Researcher: An exposed phenylalanine on the target, just past the end of a helix, is approached by both helices of our minibinder. The target is HPGDS from Bugula neritina.

Target sequence: MNQTFPEKLSCYSVTLYLKHLIMTQRDKHLYFDVRARGEAIRMLYALAGKELDDQRIGFADWPSLKPSTPLGKVPVLTTEDGVLCQSNVIARYLGRKFGLIGSTQWDETLNDLVMETVKEFYESGVIAKIFLWKIFKGVPEPEDPEKVLEEVRQSINKHVNYIQSIAEGRGKKFILCDQIQLGDVWLYAALESSRVIYPDIMTTTPWVKEFTAKFEADERIKKHMAERPPSAAGI

Starting binder: SLEDYFDDDDDDDFDIEVLVFRALFHMKRRLMRAIRDFAHHGHHSGHSEEELERLADQFLDAAKQFGFDVDLL

Predicted complex (target, then binder):
């Protein structure tokens, strides 16, 4: 009687405890309640089929939370290996962990090249100024706004065309491989956010249009995008 | 200041919290300055009641968009 009861509960209890322990070991992502630089990280978890404890913080709460972060910045990723900041470092860590950097050193290098090319256009000071102006009605327009917008579009097109040229040389479904890789996620996330300042960005060439359609057709990405909250100012 | 908003230093990158707080801070200062000037000089301040309402609406809309509970008094 007692042996049957403890052994029966022990077997199922251990199974349920292990499942709970696995669930409580989820990686924790700390970022604002917007897409921006956090969304690519969220998509990496969706692609890996891994659960993420996605802690979306409000901007009003940030001043009180900022001192608890490693560099006074987000995103911050907490894993069993430790705490990481710097979005591109987090990306490389997850790319290796989830097998999203290809199978060769050259594939890994080309993923880095794509990420750095995206970072160059997306995180530039000129881009930041145009985002500020486009997001907030009270911000004064830049001097000669049509010239600045055209320079921004030309810069974005140059970088995206370079990535397209890498992809076309490989003959793969995505930029580097037949499966979505780190570079694809970074490019897509930047294109999506940049629509605020460049509405036509996803249709500039047949390649870009096809790339975004193929990325969005991935069942894991479709599920993620259907379930994610709206993003303030579309960013 | 607004002029320093877009300085030549390339340390400014796309950092969403910097953009949000910079914009809100600028809008709040612009609104408070306009209110103060109107209170002292009336229509001679170069501001109208309609302009003050527009500035207040812009600030409140931006604050609400990013989840700030703003109390202007």
């Amino acid at each position: 009687m007692n042996q049957t009861f403890p052994e029966k509960l022990s077997c199922y209890s251990v199974t349920l405890y292990l499942k709970h322990l696995i669930m409580t070991q989820r990686d924790k992502h700390l970022y604002f309640d917007v897409r921006a630089r956090g969304e690519a990280i969220r998509m990496l978890y969706a692609l890996a089929g891994k659960e993420l404890d996605d802690q979306r913080i409000g901007f009003a709460d940030w001043p009180s939370l900022k001192p608890s972060t490693p560099l006074g910045k987000v995103p911050v990723l907490t894993t069993e290996d430790g705490v990481l900041c710097q979005s591109n470092v987090i990306a490389r860590y997850l790319g290796r962990k989830f097998g999203l950097i290809g199978s060769t050193q050259w594939d890994e290098t080309l993923n880095d090249l794509v990420m750095e090319t995206v970072k160059e256009f997306y995180e530039s000071g000129v881009i930041a100024k145009i985002f500020l102006w486009k997001i907030f009605k009270g911000v004064p327009e830049p001097e000669d706004p049509e010239k600045v917008l055209e320079e921004v579009r030309q810069s974005i097109n140059k970088h995206v065309n370079y990535i397209q040229s890498i992809a076309e040389g490989r003959g793969k479904k995505f930029i580097l491989c037949d499966q979505i890789q780190l570079g694809d996620v970074w490019l897509y996330a930047a294109l999506e956010s940049s629509r605020v300042i460049y509405p036509d960005i996803m249709t500039t060439t047949p390649w870009v249009k096809e790339f975004t359609a193929k990325f969005e057709a991935d069942e894991r990405i479709k599920k993620h995008m259907a379930e994610r909250p709206p993003s303030a100012a579309g960013i | 200041s607004l002029e320093d908003y877009f300085d030549d230093d390339d340390d400014d990158d796309f950092d969403i919290e910097v953009l949000v707080f910079r914009a809100l801070f600028h809008m709040k200062r612009r609104l408070m300055r306009a209110i103060r000037d109107f209170a002292h000089h009336g229509h001679h301040s170069g501001h109208s009641e309609e302009e003050l309402e527009r500035l207040a609406d812009q600030f409140l809309d931006a604050a609400k968009q990013f989840g700030f509970d703003v109390d202007l008094l």

What surrounds that residue?

Modeller: It is the target's F136, part of a hydrophobic surface with L132 and F59, bordered by charged residues such as R37, E123 and K137. Every structure and binding outcome here is computed, with nothing measured at the bench.

Researcher: Does predicted binding survive F14V, V20M and M27Q intact?

Modeller: No, it weakens sharply, and the mutant cannot be placed reliably. The binder's loop residue F14 lies against target Y122, E123, A128 and F131, while V20 and M27 in the first helix meet target F136. Valine's shorter reach may cost contact, but any of these mutations could be responsible.

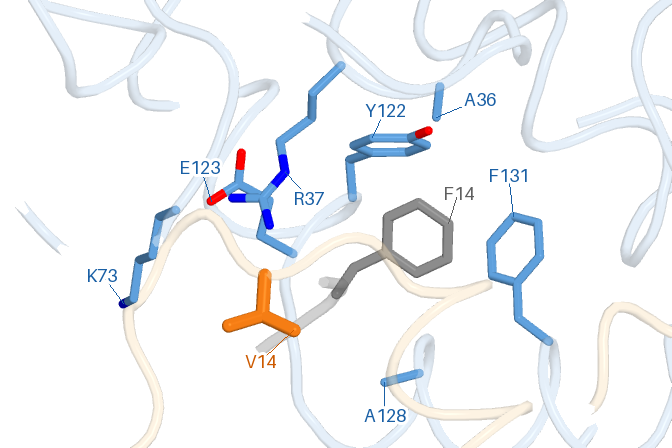
F14V overlaid on the earlier pose near target Y122 and F131, with the old side chain gray, the new orange and target residues blue. Only one of the repeated predictions is pictured each time, with dashes for its possible hydrogen bonds; only those that persist from model to model count as bonds in the text.

Researcher: Is the F14L, A23I, A62P mutant a stronger or weaker binder than the best design so far?

Modeller: Much weaker in the prediction, with no dependable pose. Both binder alanines face target F136. Isoleucine may crowd it, proline may disrupt the second helix, and position 14 again loses its ring.

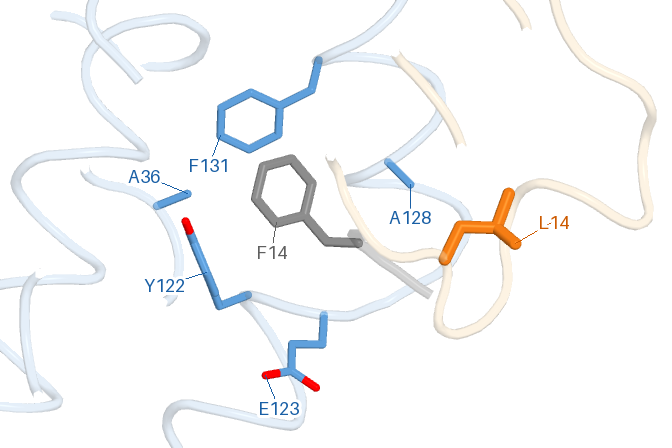
F14L overlaid on the earlier pose near target Y122, A128 and F131.

Researcher: Briefly: F6A with F68L, and binding?

Modeller: They are predicted to impair it, and the placement becomes uncertain. These binder loop residues sit at opposite ends, F6 against target K129 and L132, F68 against target F59 and A60. Both shrink, so hydrophobic cover could be lost at either.

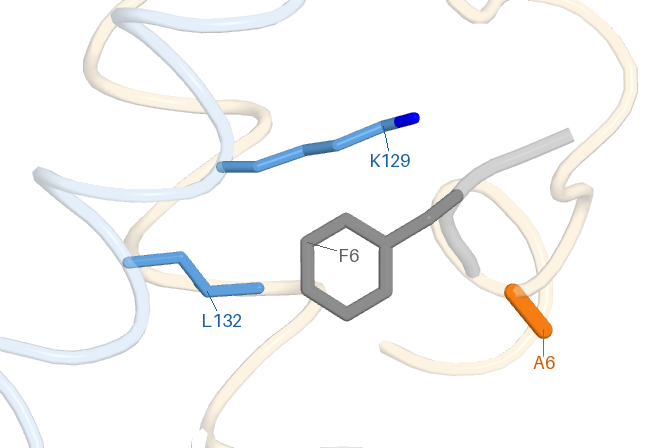
F6A overlaid on the earlier pose beside target K129 and L132.

Researcher: Do Y5F, F6A and F66Q weaken or strengthen binding?

Modeller: They weaken predicted binding greatly, leaving no trustworthy pose. Binder Y5 and F6 share target L132, and binder F66, in the second helix, nestles among target F59, I135, F136 and A232. A polar amide seems ill suited there, though its effect isn't isolated.

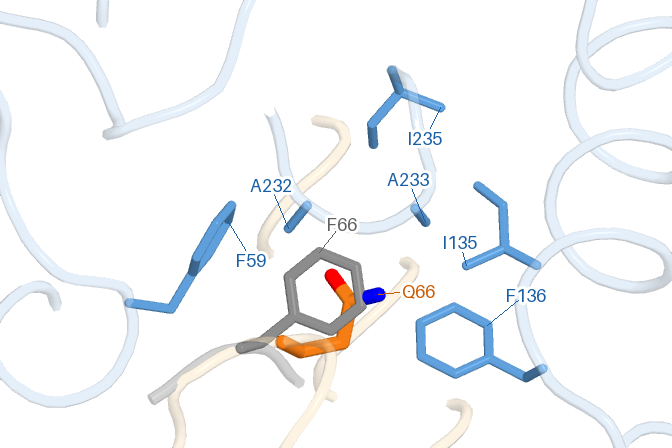
F66Q overlaid on the earlier pose among target F59, I135 and F136.

Researcher: Does binding come through L19F and F66R intact?

Modeller: No, it is predicted to fall steeply, and the binder finds no settled position. Its L19, in the first helix, rests on target A128 and L132, where a ring might be too bulky. Arginine at 66 would bring charge into nonpolar surroundings.

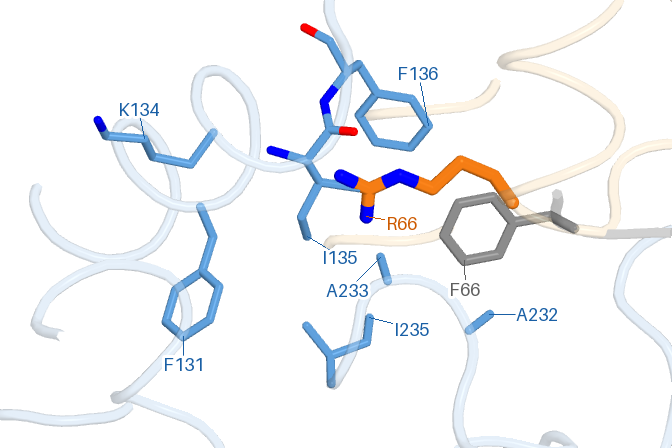
F66R overlaid on the earlier pose near target I135, F136 and I235.

Researcher: Is the F14W, L19D mutant stronger or weaker than the best design so far?

Modeller: Far weaker as modelled, without a credible pose. Tryptophan needs more room beside target F131, and aspartate would have to shed water against target A128 and L132 with little in return. Either could explain it.

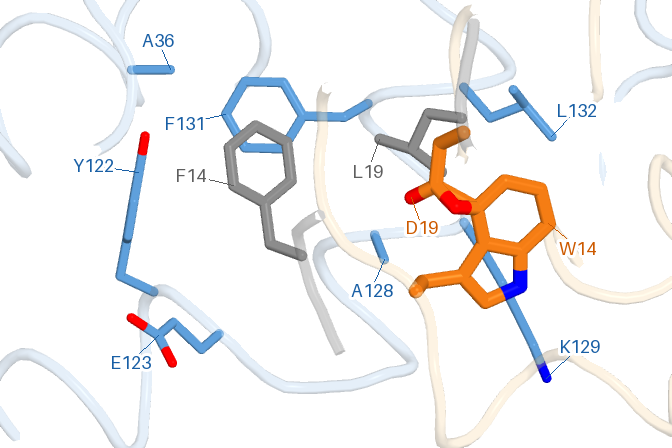
F14W and L19D overlaid on the earlier pose near target A128, F131 and L132.

Researcher: Briefly: L19V with F21W?

Modeller: They badly impair predicted binding, and the arrangement is unresolved. Valine may fall short of target L132 and is a poorer helix former than leucine. Binder F21, also in the first helix, leans on target P63, where a larger ring might not fit.

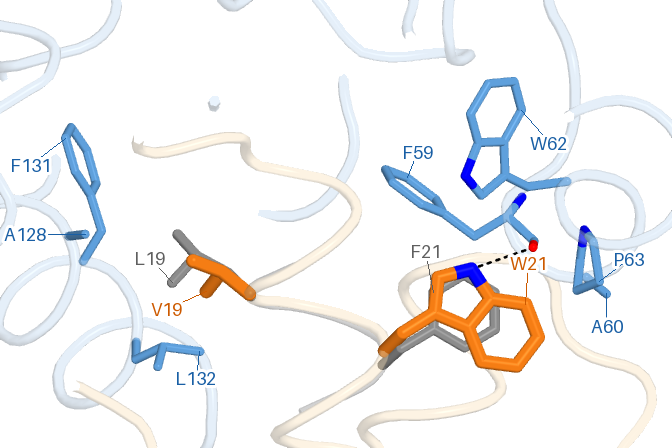
F21W and L19V with target W62, P63, A128 and L132.

Researcher: Do D15N, E17M and L19Q weaken or strengthen binding?

Modeller: They are expected to weaken it heavily, with no reliable pose. Asparagine cannot make binder D15's salt bridge to target R37. Methionine removes the charge of binder E17, near target F32, F59 and W62, and glutamine makes position 19 polar. Their effects can't be separated, and the starting design remains the best so far.

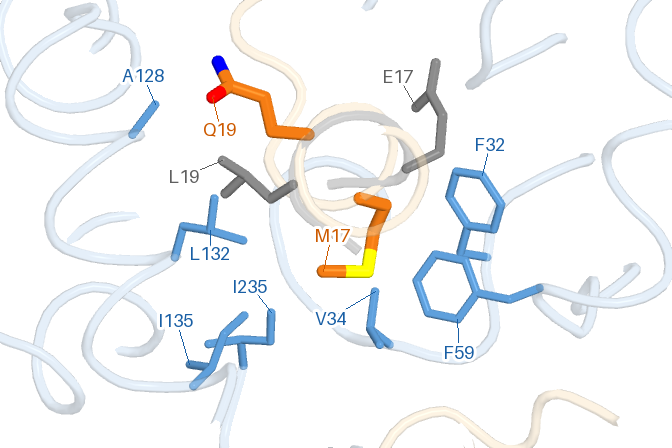
E17M and L19Q with target F32, F59, A128 and L132.

Researcher: Does binding survive Q58D and A62N intact?

Modeller: Yes, and the prediction improves. In the binder's second helix, position 58 trades contact with target G138 for K137. N62 keeps alanine's contact with target F136 and adds a hydrogen bond to the K137 backbone. An amide suits exposed backbone and an acid suits a nearby lysine, so either may help. Elsewhere, binder I16 leaves target F32 and F59 for F131. Both mutations carry forward.

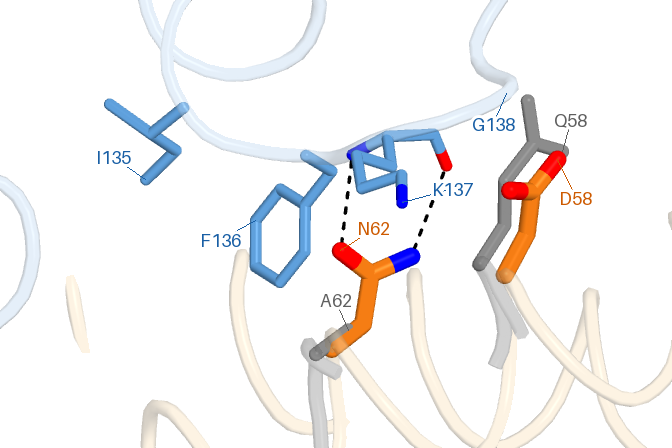
A62N and Q58D beside target F136, K137 and G138.

Researcher: Is the I16M, F21E, D61F mutant stronger or weaker than the best design so far?

Modeller: Weaker, by prediction. Binder M16 keeps isoleucine's contacts with target F131 and I235. But F21 now rests on target F59 and W62, whereas glutamate only grazes W62, P63 and K66. Binder F61 still meets target K137, without aspartate's salt bridge. Those losses are the likelier causes.

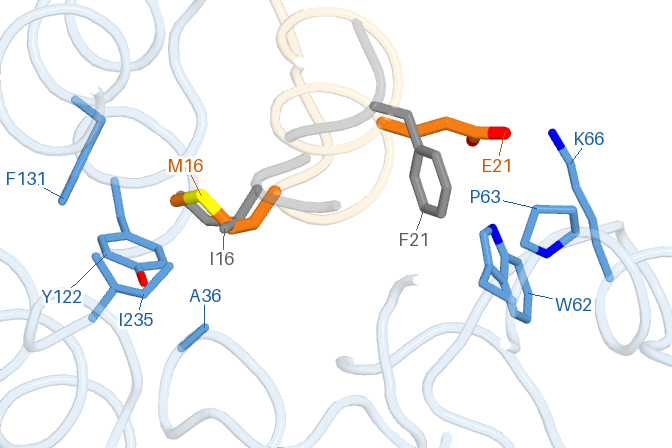
I16M and F21E with target W62, P63, F131 and I235.

Researcher: Briefly: S1V, F14E and F66D?

Modeller: They severely impair modelled binding, and no convincing pose emerges. Binder S1 only brushes target P140, so I suspect the others more. Acids replace rings that lie against target A128, at binder position 14, and target F59, F136 and A232, at binder position 66.

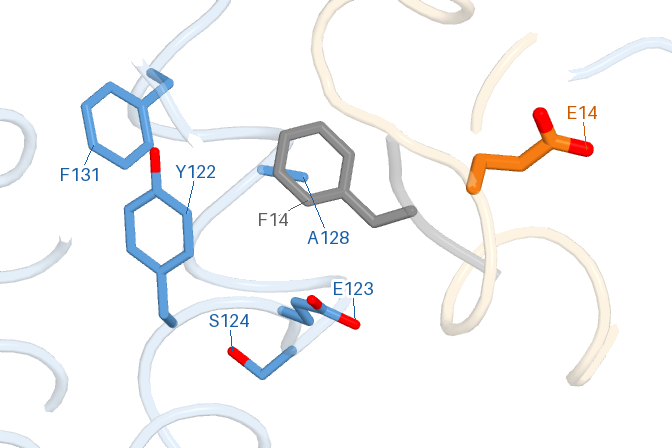
F14E near target Y122, E123, A128 and F131.

Researcher: Do F21I and N62Q weaken or strengthen binding?

Modeller: They weaken it greatly in the prediction, leaving the placement in doubt. Isoleucine lacks a flat face for target F59 and W62. Glutamine keeps the amide of binder N62, but its extra carbon may misalign the hydrogen bond to the target K137 backbone.

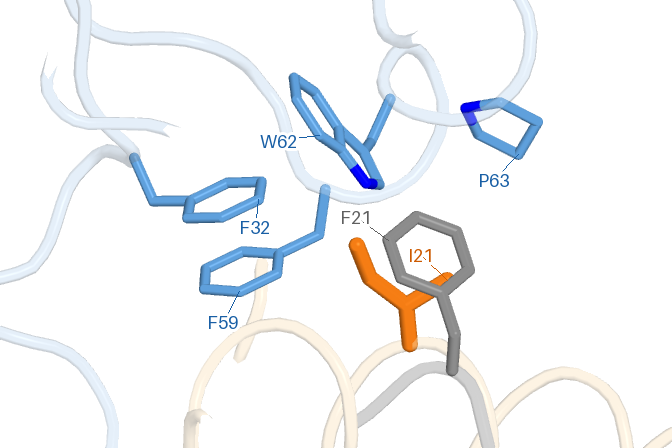
F21I near target F59, W62 and P63.

Researcher: Does binding hold up under D11L, D13S and I16V?

Modeller: Yes, and it is predicted to improve. Binder D11 hardly reaches target G125, while leucine settles against K129 and L132. Binder S13 gains contact with target E123, which an aspartate would tend to repel. V16, early in the first helix, keeps target I235 and exchanges F131 for V34 and F59. The binder's N-terminus also shifts, with L2 meeting target W133 and hydrogen bonding to the E141 backbone. The mutations share the credit and all carry forward.

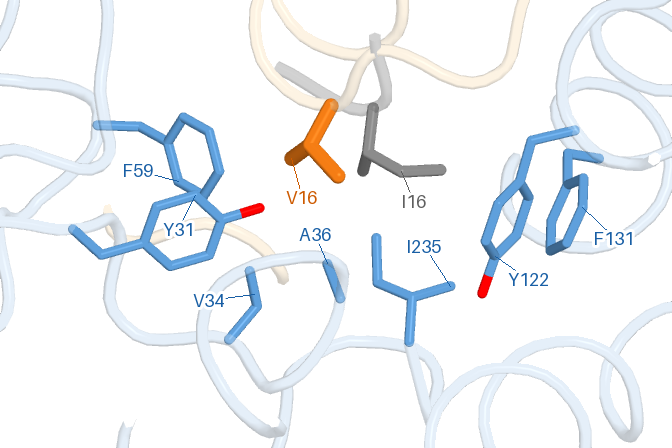
I16V among target V34, F59, F131 and I235.

Researcher: Is the F68L, L72D mutant stronger or weaker than the best design so far?

Modeller: Stronger, as computed, and both mutations stay. Binder L68 keeps the contacts with target F59 and A60, D72 in the tail just skims A60, and binder A23 gains target L132. These small changes don't clearly explain the gain. They do cast suspicion on F6A in the earlier pairing with F68L, although the background differs.

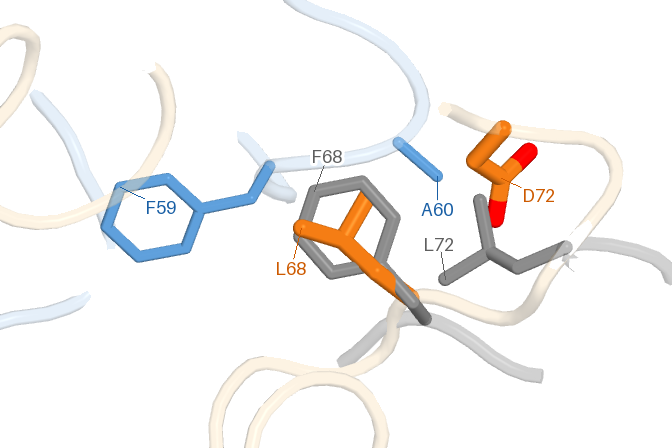
F68L and L72D beside target F59 and A60.

Researcher: Briefly: E17D with H47Y?

Modeller: They impair predicted binding. Like E17, binder D17 touches target F32, hydrogen bonds to W62 and forms a salt bridge with K66. Binder position 47 stays off the interface. The shorter acid might shift the binder, since its D12 loses a backbone hydrogen bond to target S124, but the local contacts don't settle the cause.

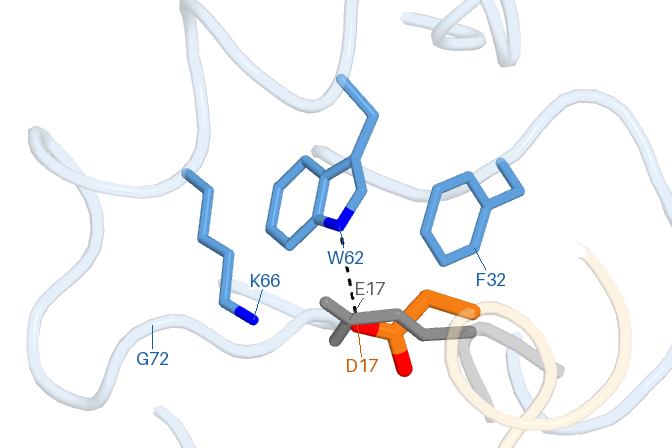
E17D with target F32, W62 and K66.

Researcher: Do D12L and E17M weaken or strengthen binding?

Modeller: They weaken modelled binding drastically, with no pose to rely on. Methionine cannot reproduce glutamate's bonds to target W62 and K66. Binder D12 holds target S124 through its backbone, which leucine could also do, though it may reshape the loop.

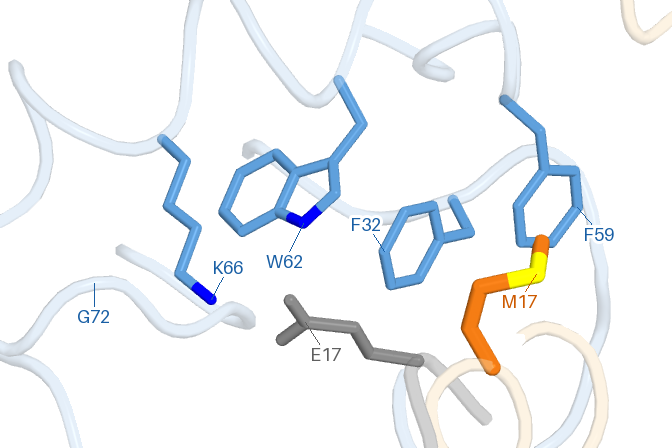
E17M overlaid on the earlier pose near target F32, W62 and K66.

Researcher: Does binding survive F6A, S13D and F59Y intact?

Modeller: No, it is predicted to weaken. Binder F6 covers target L132 and V139, whereas alanine meets only K129. Aspartate at 13 makes just glancing contact with target E123 and its neighbours, perhaps through repulsion. The binder's own position 59 has no lasting target contact either way. Binder L2 also loses its backbone bond to target E141, suggesting a loosened N-terminus.

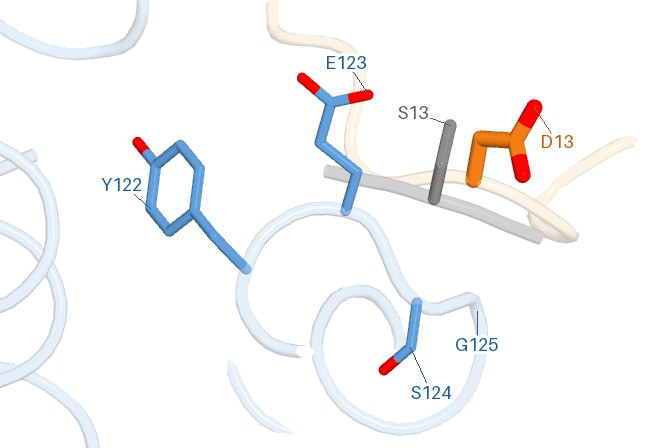
S13D beside target E123, S124 and G125.

Researcher: Which design is best overall?

Modeller: The one carrying D11L, D13S, I16V, Q58D, A62N, F68L and L72D. Its predicted binding is far better than the starting design's, with a confidently modelled interface.

Final binder: SLEDYFDDDDLDSFDVEVLVFRALFHMKRRLMRAIRDFAHHGHHSGHSEEELERLADDFLDNAKQFGLDVDDL

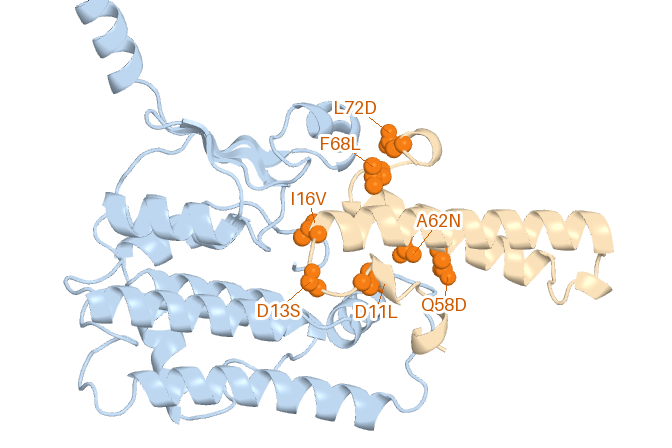
The final complex, with the target pale blue, the binder pale orange and side chains that differ from the start as orange spheres.

Researcher: What does this target want from a binder?

Modeller: The predictions favor a hydrophobic centre with well-matched polar edges, though mutations always come in groups, so each preference is an inference. Among binder positions, they favor phenylalanine at 14 against target Y122 and F131, at 21 against target F59 and W62, and at 66 against target I135 and F136. Binder F6, L11 and L19 cover target L132, while valine suffices at 16 and leucine at 68.

At the edges, they favor binder E17 for target W62 and K66, and a small neutral residue at 13 beside target E123. Target K137 suits acids at binder positions 58 and 61, with asparagine at 62 for its backbone.

They disfavor polar or charged replacements at binder positions 14, 19, 21 and 66, resizing 14, 19 or 21, trimming 6 to alanine, and shortening or neutralizing the glutamate at 17.